The starting design is a 79-residue minibinder of three helices, and it has no well-defined position on its target, the putative Se/S carrier protein-like domain-containing protein of Treponema primitia. All structures and outcomes here are computed, not measured, with each mutation judged by how a model rates the predicted interface.

Target sequence: MESSSKELIVGFEGVAQAIMAEQALLEQGFYVRVMPMPAGIRAGCGFCLRFVPEDLERAAVFLSERGLAIREAWEKSGNEYKKIMINSTDGGTDGQER

Starting binder sequence: NNWSEKIREIAKKLLEFLDELEEEAPDEPDFAEIIRELKEFLSDILNSKHSDDTVKRILRKIFRIARRILDAIEEEEEQ

Computed backbone of the complex, before any changes:
Amino acid sequence: MESSSKELIVGFEGVAQAIMAEQALLEQGFYVRVMPMPAGIRAGCGFCLRFVPEDLERAAVFLSERGLAIREAWEKSGNEYKKIMINSTDGGTDGQER
Amino acid sequence: NNWSEKIREIAKKLLEFLDELEEEAPDEPDFAEIIRELKEFLSDILNSKHSDDTVKRILRKIFRIARRILDAIEEEEEQ
């Protein structure tokens, strides 16, 4: 399946929000990990969460309910990062990609 | 004690480590900002109503992040 080779990187308002999000998601059984923001996404110093793609929709809803909304997301394929849109009705199929 | 003395000692040591890390940060505003955010977050967690296990897990994460910042600073200075 295509989902096994991809990695999602999501950003928050700051490092504190990323830590709280990681903790809350781990308590719910998600597979996530806080990590330094990749240089390929943005120069500078920052931190983000690493997700498996199939968990994003559930995680985004859960985080939004706790005031830890995801600010941006990127899809990693190899050494390339592509910014993606995050919305509450994604369901992995926003109808646009069908 | 409301919270175990153990939790306070761990948090105090982590604050001391963050202070040291802030002093060692080069003229890189991003490092200073992140360290400040971590210190504020740590204070918020200690004033919040979380279980000992939750606090310990969060402290461990802050420590891990601070270690990665230290490694990044050292890479800029030496290698």

Each candidate is made from the best design so far, called the parent sequence, and compared with it. Mutations are always in the binder.

Ile58→Thr, in the third helix, ranks lower than the starting design. It replaces a hydrophobic side chain with a smaller one bearing a hydroxyl. Neither version docks reliably, so no particular contact accounts for the drop.

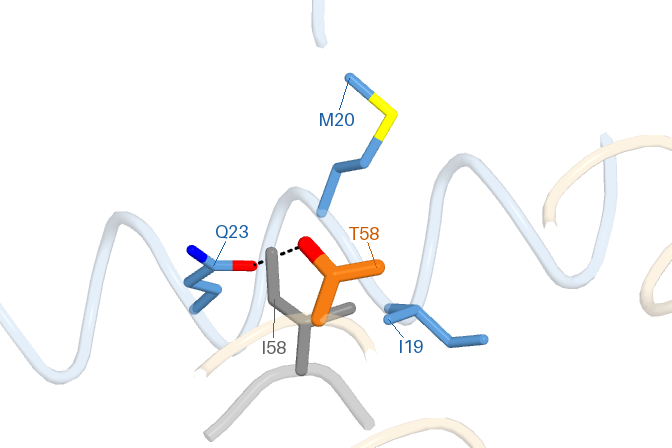
Ile58→Thr near target Ile19, Met20 and Gln23, with the old side chain in gray, the new one in orange and target residues in blue. Here and below, any dashes link polar atoms that lie close in one sampled model; the description keeps to bonds found in a majority of the models.

Ile58→Val also scores below the parent sequence. Valine stays hydrophobic and is just one carbon smaller. The placement is still uncertain, but the two results together suggest that this position benefits from isoleucine's full bulk.

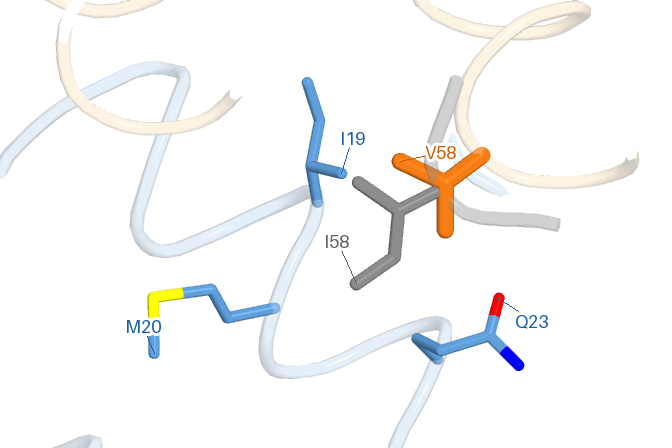
Ile58→Val with target Ile19, Met20 and Gln23.

A candidate pairing Phe31→Leu with Glu37→Leu, both in the second helix, is less likely to bind, by the model. It gives up an aromatic ring and a negative charge at once. There is no dependable complex to inspect, and the effects of the two mutations cannot be separated.

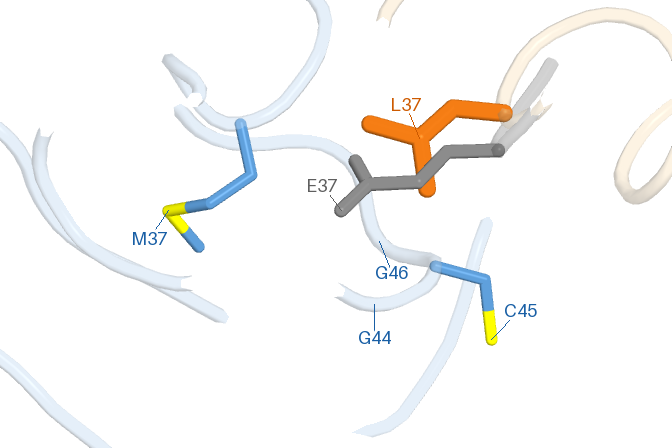
Glu37→Leu near target Met37, Gly44, Cys45 and Gly46, with the old binder laid onto the new pose.

Phe41→Glu, further along the second helix, ranks lower. A carboxylate is costly to bury where a hydrophobic ring could sit comfortably, though with neither design settled on the target, that is only a possible reason.

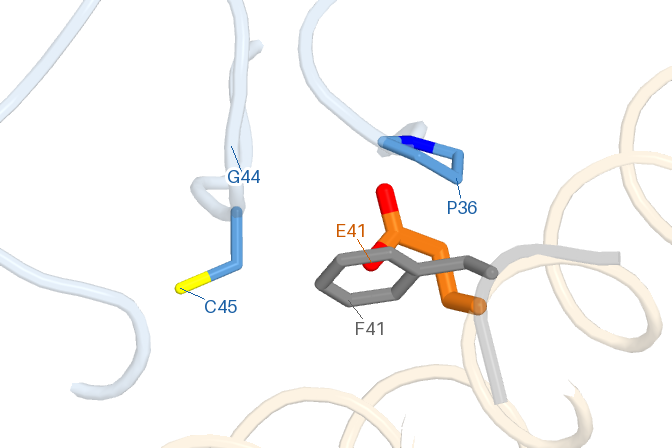
Phe41→Glu near target Pro36, Gly44 and Cys45, with the old binder laid onto the new pose.

With Ile65→Trp in the third helix, the candidate scores below the parent sequence, which is still the starting design. Tryptophan offers more hydrophobic surface but needs much more room. The binder again finds no clear position, so contacts cannot explain the result.

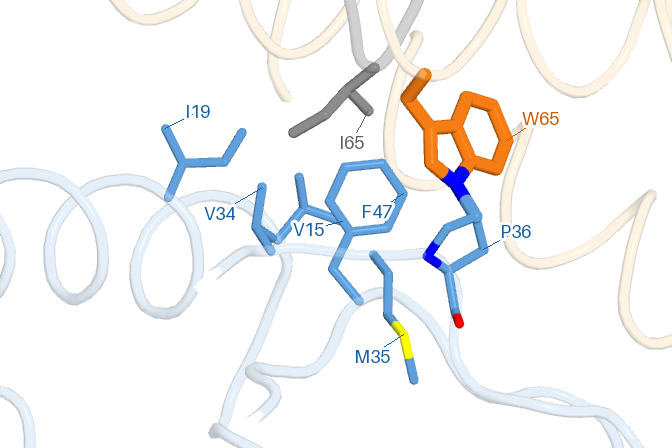
Ile65→Trp among target Val15, Ile19, Val34, Met35, Pro36 and Phe47.

Leu21→Val, in the first helix, ranks higher and is carried forward. The binder now takes a definite position on the target, yet Val21 itself makes no consistent contact there. The benefit is presumably indirect, perhaps through a change in how the binder's helices fit together.

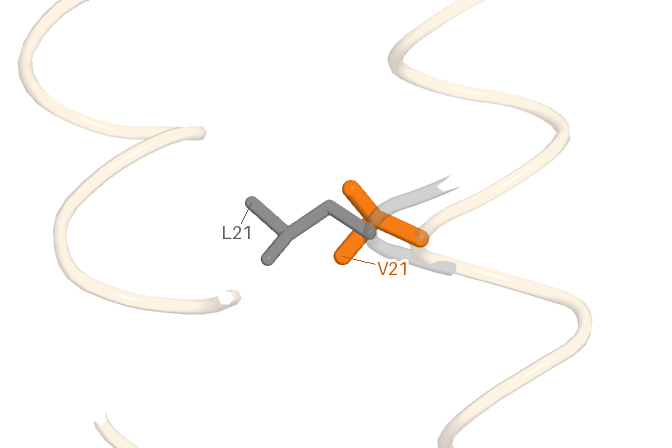
Leu21→Val, with no target residue close enough to be drawn.

Phe41→Leu scores above this new parent sequence and is kept. Phenylalanine lies against Ala16, Ile19 and Met20, a hydrophobic patch on a target helix, and leucine meets the same residues. The contacts alone therefore do not explain the gain, but a smaller, more adaptable aliphatic side chain may fit the patch better than a flat ring.

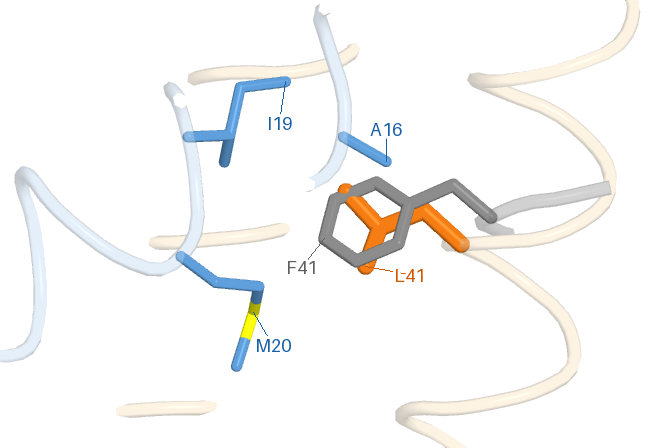
Phe41→Leu against target Ala16, Ile19 and Met20.

Together, Ile34→Asn in the second helix and Glu77→Lys near the end of the third make the design more likely to bind, by the model, and both join the parent sequence. Ile34 rests against target Val15, Cys45 and Phe47, whereas Asn34 forms a hydrogen bond to the backbone of Cys45. That residue lies in a loop, where backbone groups are often free to pair with an amide. Position 77 has no lasting contact with the target before or after. Elsewhere, binder Thr54 now meets target Gln23 and binder Arg68 meets target Phe47, while binder His50 leaves target Met20. The hydrogen bond is a plausible source of the gain, but neither mutation is tested alone.

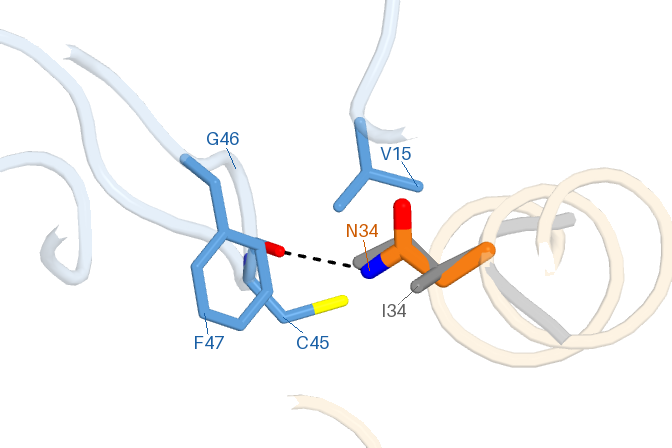
Ile34→Asn beside target Val15, Cys45, Gly46 and Phe47.

Lys61→Val, in the third helix, ranks far lower. Lysine lies along target Ile19, Glu22 and Gln23, and its amine forms a salt bridge with Glu22. Valine touches target Ile19 and Val34 but has neither the reach nor the charge for that bridge, which probably explains much of the fall. A new salt bridge between binder Arg57 and target Glu27 does not make up for it.

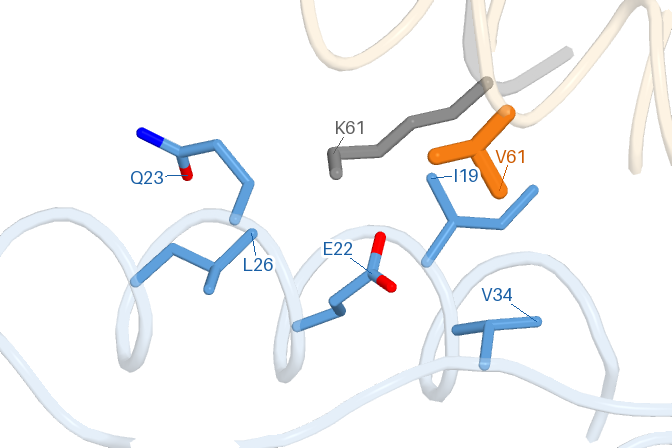
Lys61→Val with target Ile19, Glu22, Gln23, Leu26 and Val34.

Glu37→Trp scores far below the parent sequence. The glutamate sits against target Gly14 and Val15 and accepts hydrogen bonds from the backbone of Val15 and Ala16. These begin the target helix, where unpaired backbone NH groups and a partial positive charge suit a carboxylate. Tryptophan cannot cap a helix in this way, a likely reason why the binder no longer docks reliably.

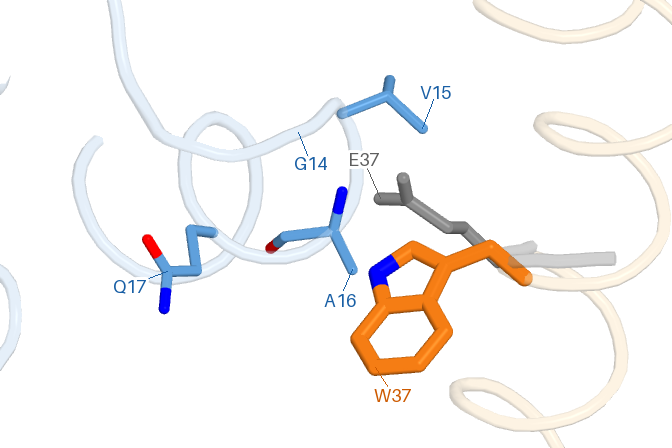
Glu37→Trp near target Gly14, Val15, Ala16 and Gln17, with the candidate laid onto the earlier design's pose.

Lys61→Leu leaves the design less likely to bind, by the model. Leucine preserves lysine's contacts with target Ile19, Glu22 and Gln23 but loses the salt bridge, and binder Arg64 now comes close to the similarly charged target Arg33. The drop is milder than with valine, suggesting that both length and positive charge matter at position 61.

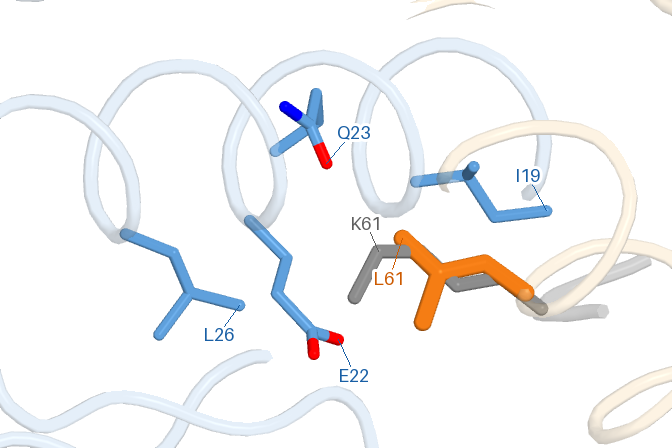
Lys61→Leu with target Ile19, Glu22, Gln23 and Leu26.

The Leu41→Pro candidate ranks far lower. Where leucine covers target Ala16, Ile19 and Met20, the proline version cannot be placed with any certainty. Proline lacks the backbone NH needed within a helix, so it probably distorts the second helix as well as removing a hydrophobic anchor.

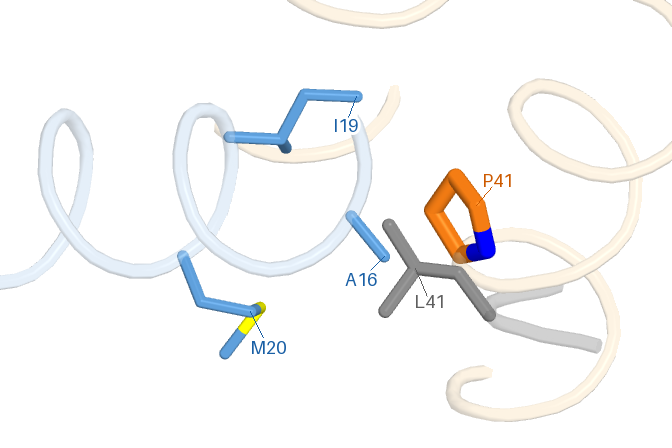
Leu41→Pro near target Ala16, Ile19 and Met20, with the candidate laid onto the earlier design's pose.

Leu38→Phe, one turn earlier in that helix, scores below the parent sequence. Leucine touches target Val15, and the larger ring reaches Ile19 as well, but binder Arg68 loses its contact with target Phe47. The added bulk may shift the helices enough that extra contact in one place spoils the fit in another.

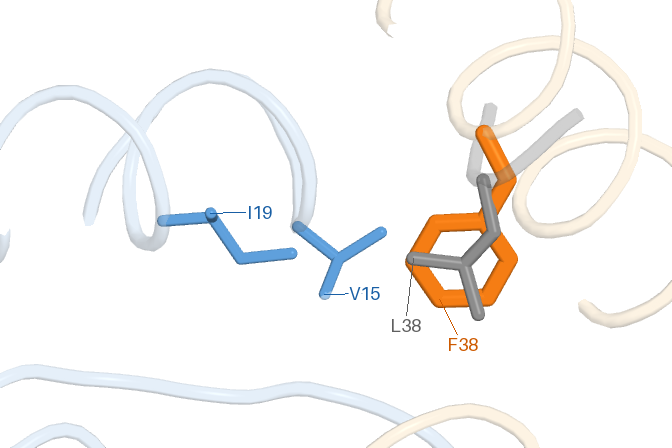
Leu38→Phe against target Val15 and Ile19.

Combining Ile62→Ser and Arg68→Val, both in the third helix, makes the design far less likely to bind, by the model. In the parent sequence, Ile62 only grazes target Ile19, while Arg68 lies across target Pro36 and Phe47. With both changed, the binder has no settled position. A small polar serine may weaken the binder's own hydrophobic core, but either mutation could be responsible.

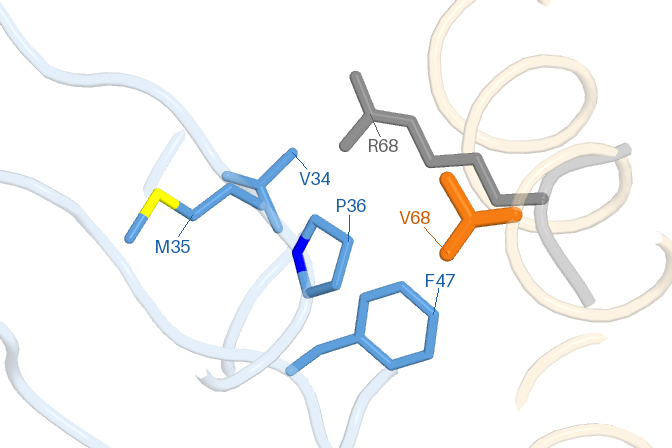
Arg68→Val beside target Val34, Met35, Pro36 and Phe47.

Ile62→Arg, on its own, ranks far lower, and the placement again becomes uncertain. Losing a glancing contact with target Ile19 seems too little to explain this. More likely, isoleucine helps hold the binder's helices together, a job that suits neither charged arginine nor polar serine.

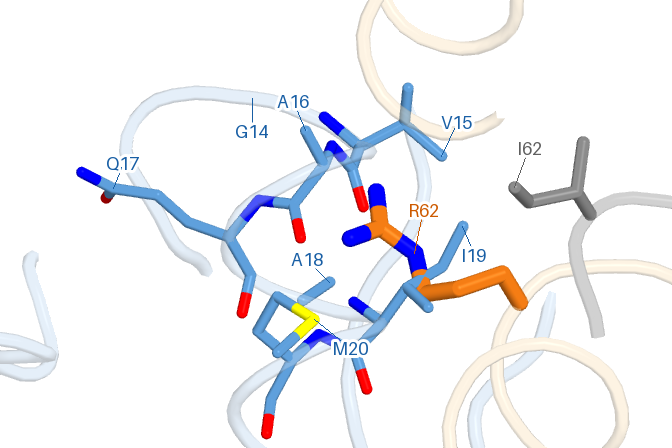
Ile62→Arg near target Gly14 through Met20, with the candidate laid onto the earlier design's pose.

Arg68→Ile scores above the parent sequence and is carried forward. Isoleucine meets target Pro36 and Phe47 just as arginine does, but a compact hydrophobic group probably suits these nonpolar rings better than a long, flexible, charged one. Binder Arg64 also gains a hydrogen bond to the backbone of target Val34, which may contribute, although it now sits near the positive charge of target Arg33.

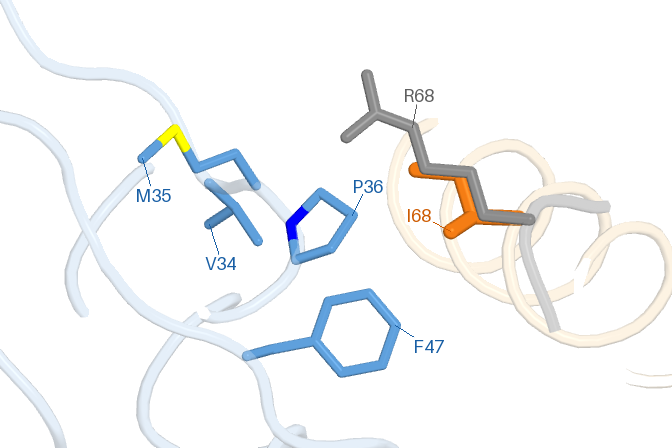
Arg68→Ile beside target Val34, Met35, Pro36 and Phe47.

Lys61→Val, now made in the parent sequence carrying Ile68, again ranks far lower. Valine touches target Ile19 and Glu22 but loses both the contact with Gln23 and the salt bridge to Glu22. Binder Asp30 comes against target Cys45 and hydrogen-bonds to its backbone, and binder Asn34 reaches target Phe47, yet these additions do not compensate. The repeated result supports a need for lysine's reach and charge.

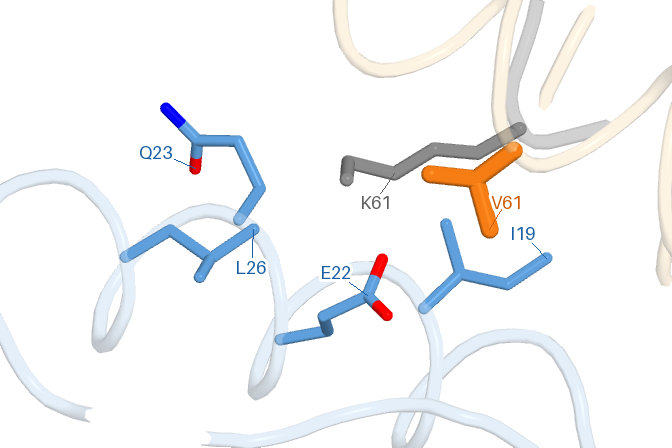
Lys61→Val with target Ile19, Glu22, Gln23 and Leu26.

The best design overall carries Leu21→Val, Ile34→Asn, Phe41→Leu, Arg68→Ile and Glu77→Lys. It ranks far higher than the starting design, and its interface, formed by the second and third helices, is predicted with confidence.

Final binder sequence: NNWSEKIREIAKKLLEFLDEVEEEAPDEPDFAENIRELKELLSDILNSKHSDDTVKRILRKIFRIARIILDAIEEEKEQ

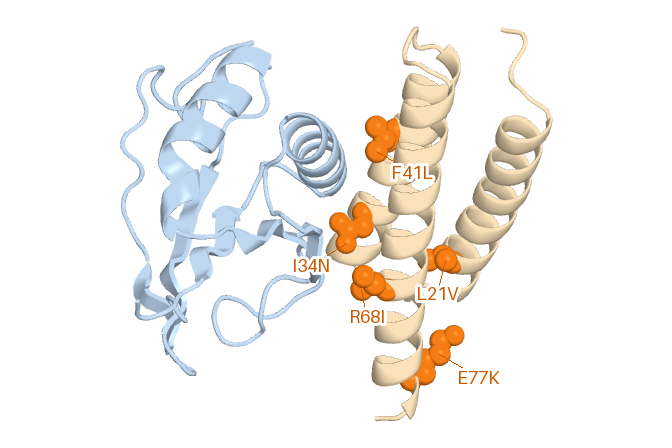
The whole final complex, with the target in pale blue, the binder in pale orange and side chains that differ from the start as orange spheres.

Against this target, the predictions favor a hydrophobic face of mostly medium-sized aliphatic side chains. On the target helix, binder Leu41 covers Ala16, Ile19 and Met20, supported by binder Leu38 on Val15, Ile45 on Met20, and Ile58 on Met20 and Gln23. On the target's neighbouring strands and loop, binder Ile68 covers Pro36 and Phe47, binder Ile69 meets Cys45 and Phe47, and binder Phe31 rests on Cys45. Binder Ile65 links the two areas by touching target Ile19, Val34 and Phe47. The clearest preferences are for leucine at 41 and isoleucine at 68. Binder positions 45 and 69 are never varied, and 31, 58 and 65 are varied only before the binder has a definite position.

Around that face, the predictions favor precisely placed polar groups: a carboxylate at binder position 37 to cap the target helix, and a long, positive side chain at 61 to pair with target Glu22. In the final complex, binder Asn34 touches target Val15 and hydrogen-bonds to the Cys45 backbone, and binder Thr54 hydrogen-bonds to target Glu27. Binder Arg64 forms a salt bridge with target Glu22 and a hydrogen bond to the Val34 backbone. The separate worth of Asn34, Thr54 and Arg64 is untested.

The predictions also favor valine at binder position 21 and isoleucine at 62, although these make little or no contact with the target. They weigh against uncharged replacements for Lys61, bulky aromatics at 37 and 38, proline or a negative charge at 41, smaller side chains at 58, and arginine at 62.